# A nanobody against a putative MerP, swap by swap

The starting design was a nanobody that sat with all three CDR loops against the helices and adjoining loops of its target, a putative bacterial MerP.

Target: MKILSILLIFWLGMGEGDKDIQKTEIKTSAVCDHCKERLDKALKEVEGLKYAFLDLKTFNLKVKYDAEIISLDEIRTLVSKIGYDADDVPANPASYDKLDGCCKKGAH

Starting nanobody: QVQLQESGGGLVQAGGSLRLSCAASGSIEDPISNGWYRQAPGKQRELVAAIYISGRTFYANSVKGRFTISRDNAANTVYLQMNSLKPEDTAVYYCNVLAEPAGEGFERYWGQGTQVTVSS

This is the structural model for those sequences.
């Protein structure tokens, strides 16, 4: 009796630089296309931040990041400094004051 | 208009030290992050060190304990102190800043690079 043993080992090796990739959503006060453009410009190529996308239906910022390089709390701090609430981190007041009127709370 | 200028590179013997500087020209009021990257011949550019608005730092494993990133906000200058240099640290070093210059919108700015050569 012949037993066919198929050892199919599909190891999708993770690259050495992707050791602690996390995905999450940050609730923001950003509500408009201008907010999205400001966030996109500010967060583009932040060290350790692989992906950031503001969903204009939910106002959640979807993030993918390397937690070996940058923490979620640091990302929240960056969003606050850009001028928006980030979960429990309130917007930096000076940064919020510089936002266009359409980007401020209550504008919609 | 923001331009970054690296300085402090050069030729140094193994075990030596160098201090790189990255000075910004133009108005930079609120940097969100600064980074130092390096690229050796035939290799991809890699992140060496970063400093964020919170003051938190990151170092690549290959440089931990030897390199220190710091920022002088009054001078609009970021530094990389490199101690105990090794031949494998030989590369062109680039700085960057993510900031909103006077005016509108955030942008990421890169320096043109400074050569560091570590001889054995």
């Amino acid at each position: 009796m012949k037993i066919l043993s198929i050892l199919l080992i599909f190891w999708l090796g993770m690259g050495e630089g992707d050791k602690d990739i996390q995905k999450t959503e940050i609730k923001t006060s950003a509500v408009c296309d201008h907010c999205k453009e400001r966030l996109d410009k500010a967060l583009k190529e932040v060290e350790g931040l692989k992906y950031a996308f503001l969903d204009l239906k939910t106002f959640n910022l979807k993030v993918k990041y390397d937690a070996e390089i940058i923490s979620l709390d640091e990302i929240r701090t960056l969003v606050s400094k850009i001028g928006y609430d980030a979960d429990d981190v309130p917007a930096n007041p000076a940064s919020y004051d510089k936002l266009d009127g359409c980007c401020k709370k209550g504008a919609h | 208009q923001v331009q970054l200028q690296e300085s402090g590179g050069g030729l140094v013997q193994a075990g030596g030290s160098l201090r790189l500087s990255c000075a910004a020209s133009g108005s930079i009021e609120d940097p969100i992050s600064n980074g130092w990257y390096r690229q050796a011949p035939g290799k991809q550019r890699e992140l060496v060190a970063a400093i964020y608005i919170s003051g938190r730092t990151f170092y690549a494993n290959s440089v931990k304990g030897r390199f220190t990133i710091s920022r002088d906000n009054a001078a609009n200058t970021v530094y990389l102190q490199m101690n105990s240099l090794k031949p494998e640290d030989t590369a062109v070093y680039y700085c960057n800043v993510l900031a909103e210059p006077a005016g509108e919108g955030f942008e990421r700015y890169w320096g043109q690079g400074t050569q560091v050569t570590v001889s054995s």

Residues are numbered sequentially along each chain, not by an antibody scheme. CDR1 lay against target L78, K81 and I82, CDR2 covered target E47, E68 to I70 and E74, and CDR3 reached target R38, A42 and E45. Every structure and outcome here was computed, and no binding was measured. Each mutant was made from the incumbent, the best design so far, and compared with it.

## S54L/R56K/G105E/R108K

In CDR2, S54 hydrogen-bonded to target E74, which R56 only grazed. In CDR3, G105 had no steady partner, and R108 paired with target E47. The mutant ranked better and became the incumbent.

L54 now lay against target D73, E74 and T77, and K56 bonded to the backbone of target E68. Both held target E74 through their own backbones. E105 gained a salt bridge to target K41, while K108 kept its predecessor's. Adding packing while still satisfying target E74 may have helped, though no swap was isolated.

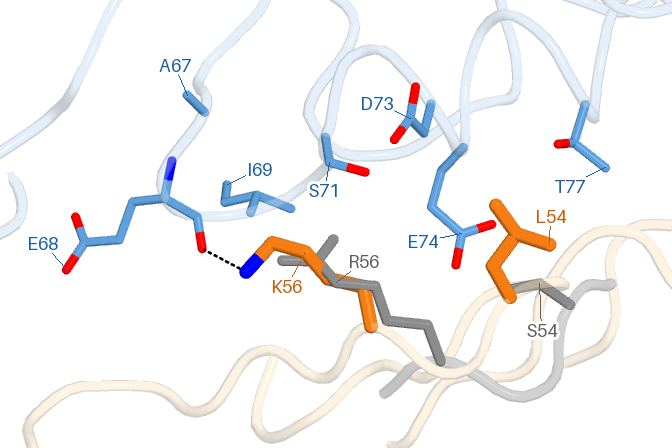
S54L and R56K near target E68, D73, E74 and T77, with old side chains gray, new ones orange and target residues blue. In every panel, a dashed line is a polar contact in that particular model; the description keeps to bonds found in a majority of the models.

## I53Q/F106E

I53 rested on target T77, L78 and K81, and F106 on target A42 and I82. Predicted affinity was far lower. Q53 kept only a backbone bond to target E74, and E106 found no lasting contact. Polar groups probably suited this largely hydrophobic surface poorly.

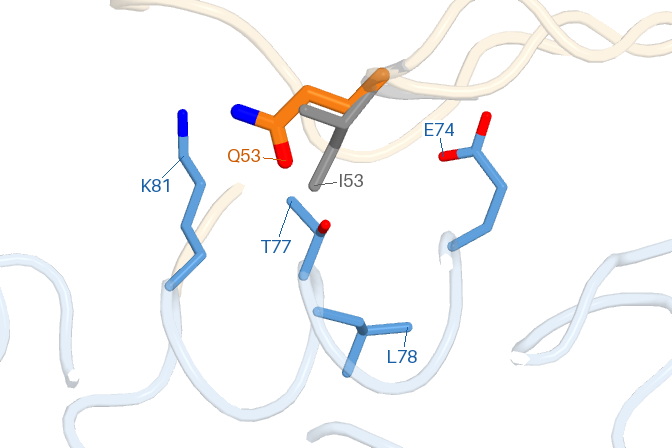
I53Q beside target E74, T77, L78 and K81.

## I53R/F106R

The same two residues, covering target L78 and I82, became arginines. The calculation strongly disfavored this. It could not place the nanobody reliably, but the result suggested that positive charge was no substitute for hydrophobic packing either.

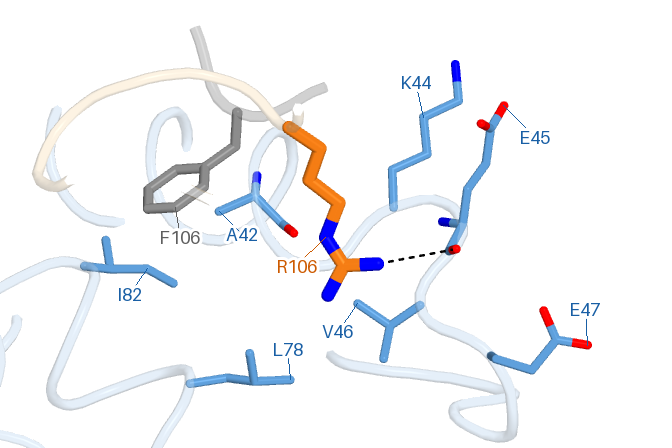
F106R near target A42, L78 and I82.

## I32L/F58H

I32 in CDR1 touched target L78, and F58 in CDR2 lay on target E68 and I69. Predicted affinity was higher, and both swaps were kept. L32 additionally reached target K81 and I82, while H58 stayed on target I69. Leucine's different branching perhaps fitted better, although the histidine could also have contributed.

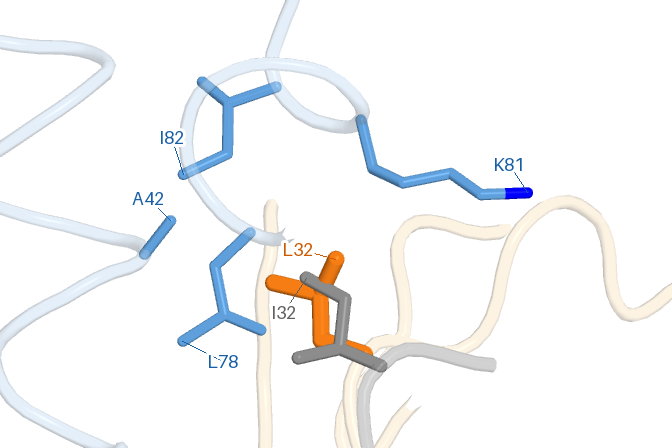
I32L among target A42, L78, K81 and I82.

## D30Q/H58L/E100D

D30 and E100 formed salt bridges with target K81 and R38 respectively, and H58 touched target I69. The mutant ranked far worse. D100 kept its bridge and L58 met target E47 and I69, but neutral Q30 only brushed target K81. Losing that charge pair was one plausible cause, as were the contacts lost by binder Y52 and I53.

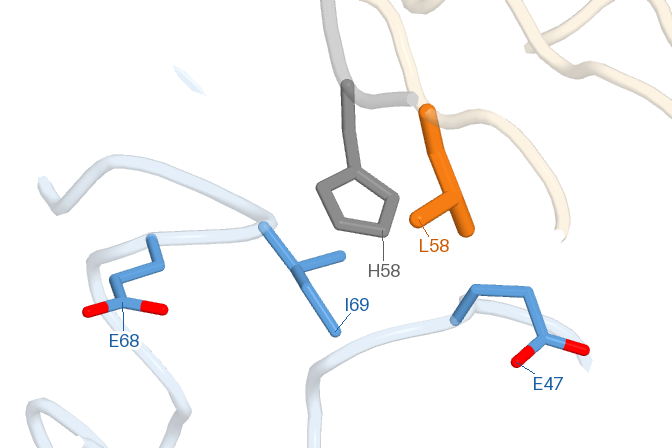
H58L beside target E47, E68 and I69.

## E104G/F106P

In CDR3, E104 had no regular partner, while F106 covered target A42 and I82. The predicted effect was negative. G104 grazed target R38, and P106 reached only target A42. Proline was probably too compact to replace the aromatic ring.

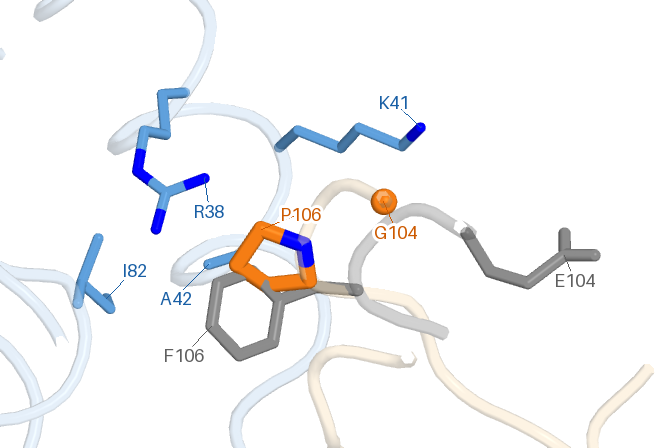
E104G and F106P near target R38, K41, A42 and I82.

## Y52A/I53V/E100L

Y52 bonded to the backbone of target E47 and lay across target I69, I70 and E74. I53 rested on target T77, L78 and K81, and E100 paired with target R38. The calculation favored the mutant, which became the incumbent.

A52 touched only target E74, V53 sat on target E74, T77 and L78, and L100 settled against target K81 and I82. Hydrophobic cover there may have outweighed the lost salt bridge, or the smaller CDR2 residues may have let that loop seat better.

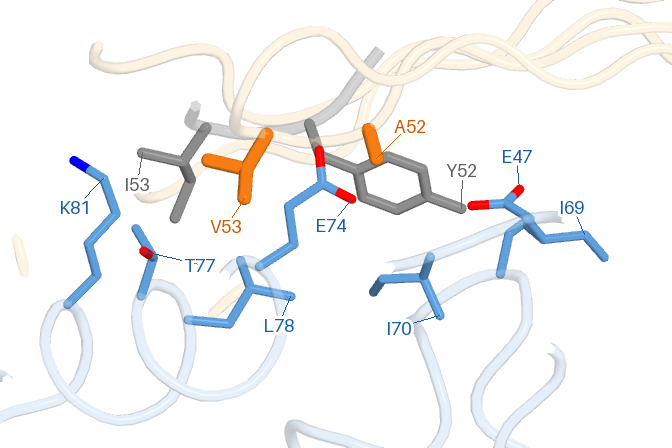
Y52A and I53V near target E47, I69, E74, T77 and L78.

## S33T/G103S/E104G

S33 lacked a stable contact, G103 skimmed target S95 and K98, and E104 now bonded to target R38 through its backbone. The ranking was about the same, so the incumbent stayed. T33 and S103 engaged nothing steadily, and G104 kept the bond, which needed no side chain.

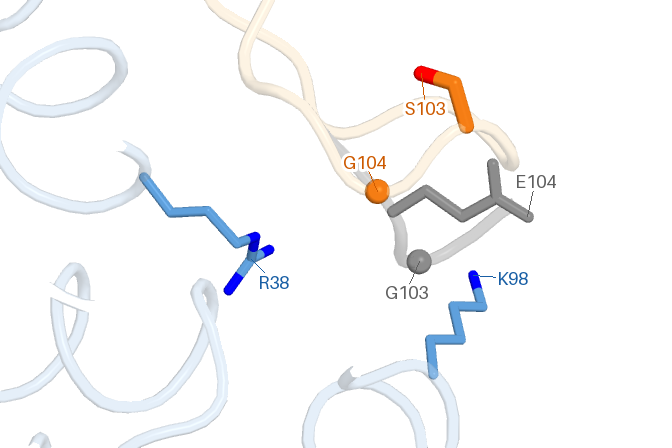
G103S and E104G near target R38 and K98.

## L54I/G55R/L98P

L54 lay on target D73, E74 and T77, G55's backbone bonded to target E74, and L98 grazed target E45 and V46. Predicted affinity was much lower. No dependable pose emerged, so crowding in CDR2 and a proline distorting the base of CDR3 were only guesses.

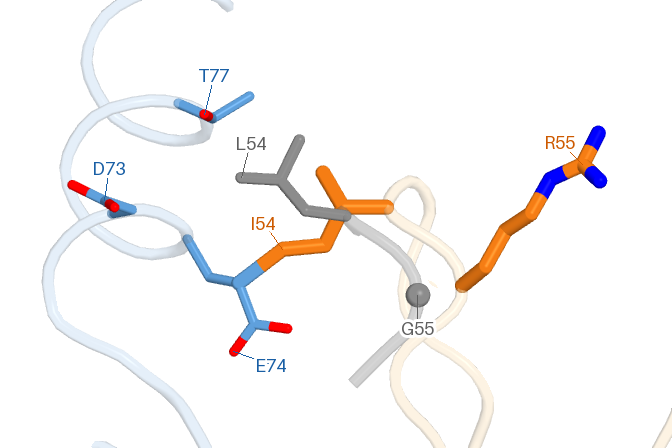
L54I and G55R beside target D73, E74 and T77.

## V53H/H58L/E104D/K108Y

V53 touched target E74, T77 and L78, H58 and E104 bonded to target E68 and R38 respectively, and K108 paired with target E47. The predicted effect was strongly negative. The complex was too uncertain to read, although leucine could not have made histidine's side-chain bond, nor tyrosine a salt bridge.

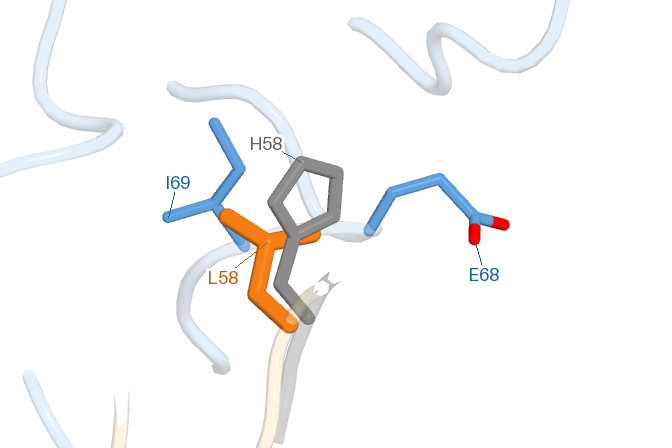
H58L, laid onto the incumbent's pose, beside target E68 and I69.

## L54I/G103P/F106Y

L54 sat on the helix around target E74, G103 skimmed target K98, and F106 covered target A42, L78 and I82. This mutant ranked far worse. With no trustworthy placement, contacts could not explain why, but even modest changes in branching or polarity might have spoiled a close fit.

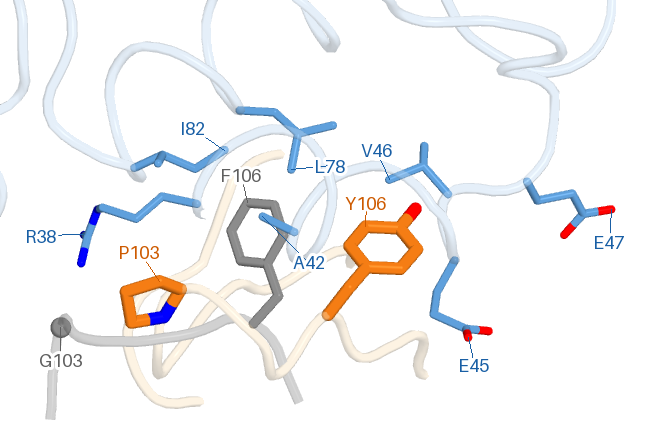
G103P and F106Y near target R38, A42, L78 and I82.

## D30E/A102R/G103N/E104G

D30 paired with target K81. The backbones of A102 and E104 bonded to target K98 and R38, with G103 hardly engaged between them. Predicted affinity was essentially unchanged, and the swaps were dropped. E30 preserved the salt bridge and both backbone bonds survived, suggesting that side chains mattered little along this stretch of CDR3.

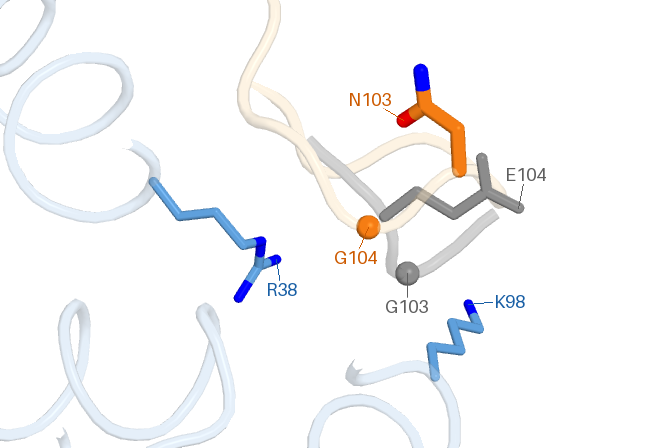
G103N and E104G near target R38 and K98.

## A52H/L54H/K56Y/N96H

A52 and L54 touched target E74, K56 ran along target A67 to I70, and N96 bonded to target E47. The calculation strongly disfavored the mutant. Its placement was unresolved, but three new rings could well have overfilled the CDR2 interface.

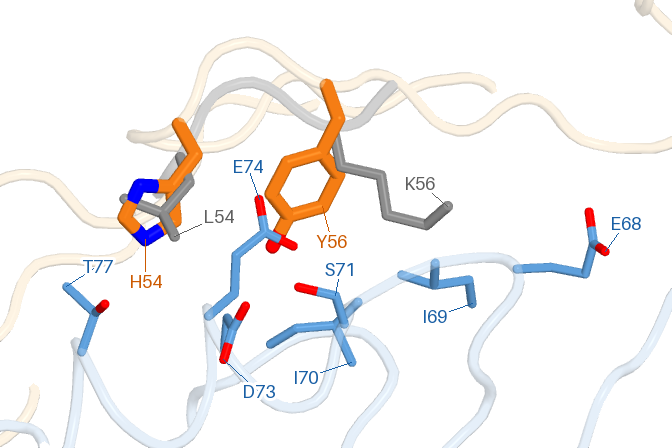
L54H and K56Y, laid onto the incumbent's pose, near target E68, I70, E74 and T77.

## A99I/E104G

A99 had no persistent contact, and E104 held target R38 through its backbone. The predicted effect was neutral, leaving the incumbent in place. I99 found no partner and G104 kept the bond, so apparently little was gained or lost.

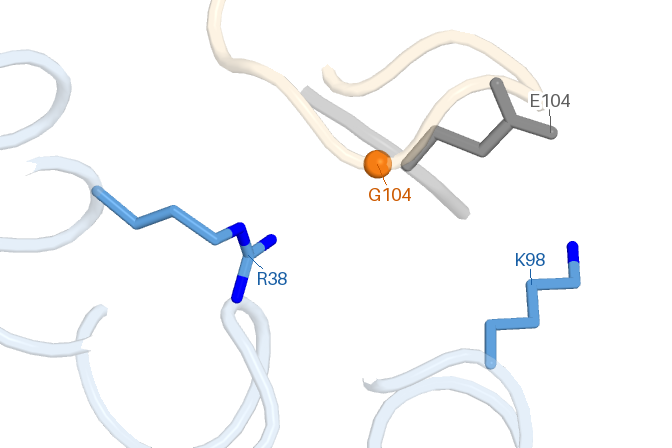
E104G near target R38 and K98.

## V53I/L54P

V53 and L54 both lay against target E74 and T77. Predicted affinity was far lower, and no reliable pose was found. Isoleucine had served at binder position 53 in earlier incumbents, so suspicion fell on proline, which has no backbone NH to offer target E74.

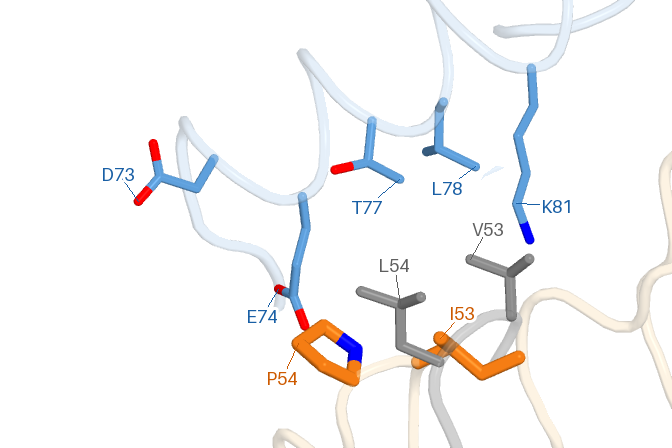
V53I and L54P beside target D73, E74, T77 and L78.

## L98F/G103S

L98 lightly touched target E45 and V46, as G103 did target S95 and K98. The mutant ranked worse. F98 pressed against target V46, but F106 lost target L78 and A102 lost its bond to target K98. Since G103S had appeared in a neutral mutant, the bulkier ring was the likelier cause.

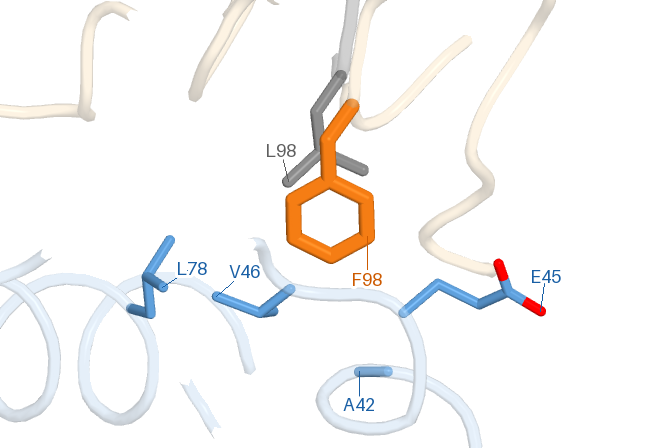
L98F among target A42, E45, V46 and L78.

## D30E/E104G

D30 formed its salt bridge with target K81, and E104 its backbone bond with target R38. The ranking hardly moved, and the incumbent remained. Both interactions persisted, suggesting again that either acid could serve at binder position 30.

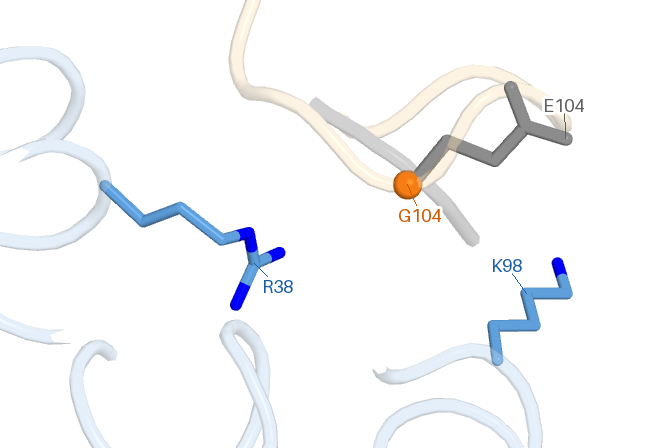
E104G with target R38 and K98.

## S33Y/L98A/F106Y

S33 had no steady partner, L98 brushed target E45 and V46, and F106 rested on target A42, L78 and I82. The predicted effect was strongly negative. Y33 met target E47, A98 lost touch, and Y106 traded target L78 and I82 for E45 and V46. Its hydroxyl may have steered the ring off the hydrophobic patch, though the other swaps could have shifted it too.

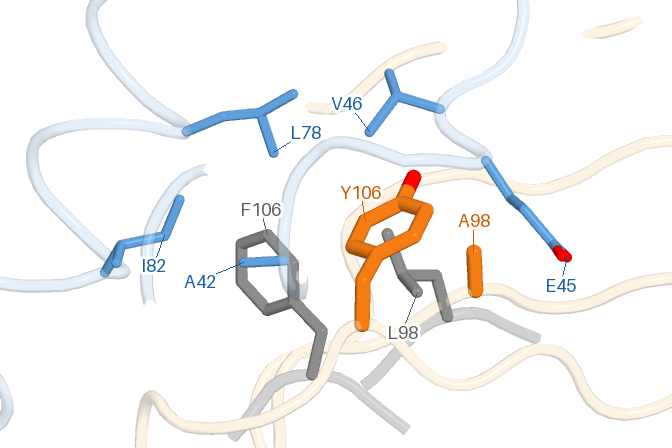
L98A and F106Y near target A42, E45, V46, L78 and I82.

## I32L/Y52A/I53V/S54L/R56K/F58H/E100L/G105E/R108K

The best design was the incumbent established by Y52A/I53V/E100L. With these accumulated swaps, it ranked far better than the start, and its interface was predicted with confidence.

Final nanobody: QVQLQESGGGLVQAGGSLRLSCAASGSIEDPLSNGWYRQAPGKQRELVAAIAVLGKTHYANSVKGRFTISRDNAANTVYLQMNSLKPEDTAVYYCNVLALPAGEEFEKYWGQGTQVTVSS

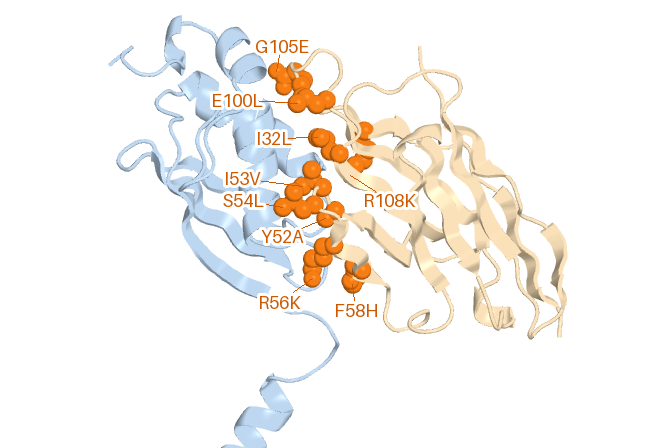
The final complex, with the target pale blue, the binder pale orange and side chains differing from the start as orange spheres.

Because swaps always came in groups, the lessons for single positions were inferences. The predictions favored hydrophobic cover over target A42, L78, K81 and I82, supplied by binder L32, V53, L100 and F106. They also favored a compact CDR2, with a small residue at 52, leucine at 54, and the backbone of 54 to 56 bonded to target E74. Binder K56 and H58 held the neighboring loop around target E68.

Around that core, the favored design offered an acid at 30 to target K81, E105 to target R38, and Y37, N96 and K108 to target E47. Binder positions 99 and 102 to 104 accepted several swaps without gain. The changes to avoid, by these predictions, were polar or charged replacements at binder 53 and 106, added bulk in CDR2, proline in the contact loops, resizing L98, and removing the charges that paired with target K81 and E47.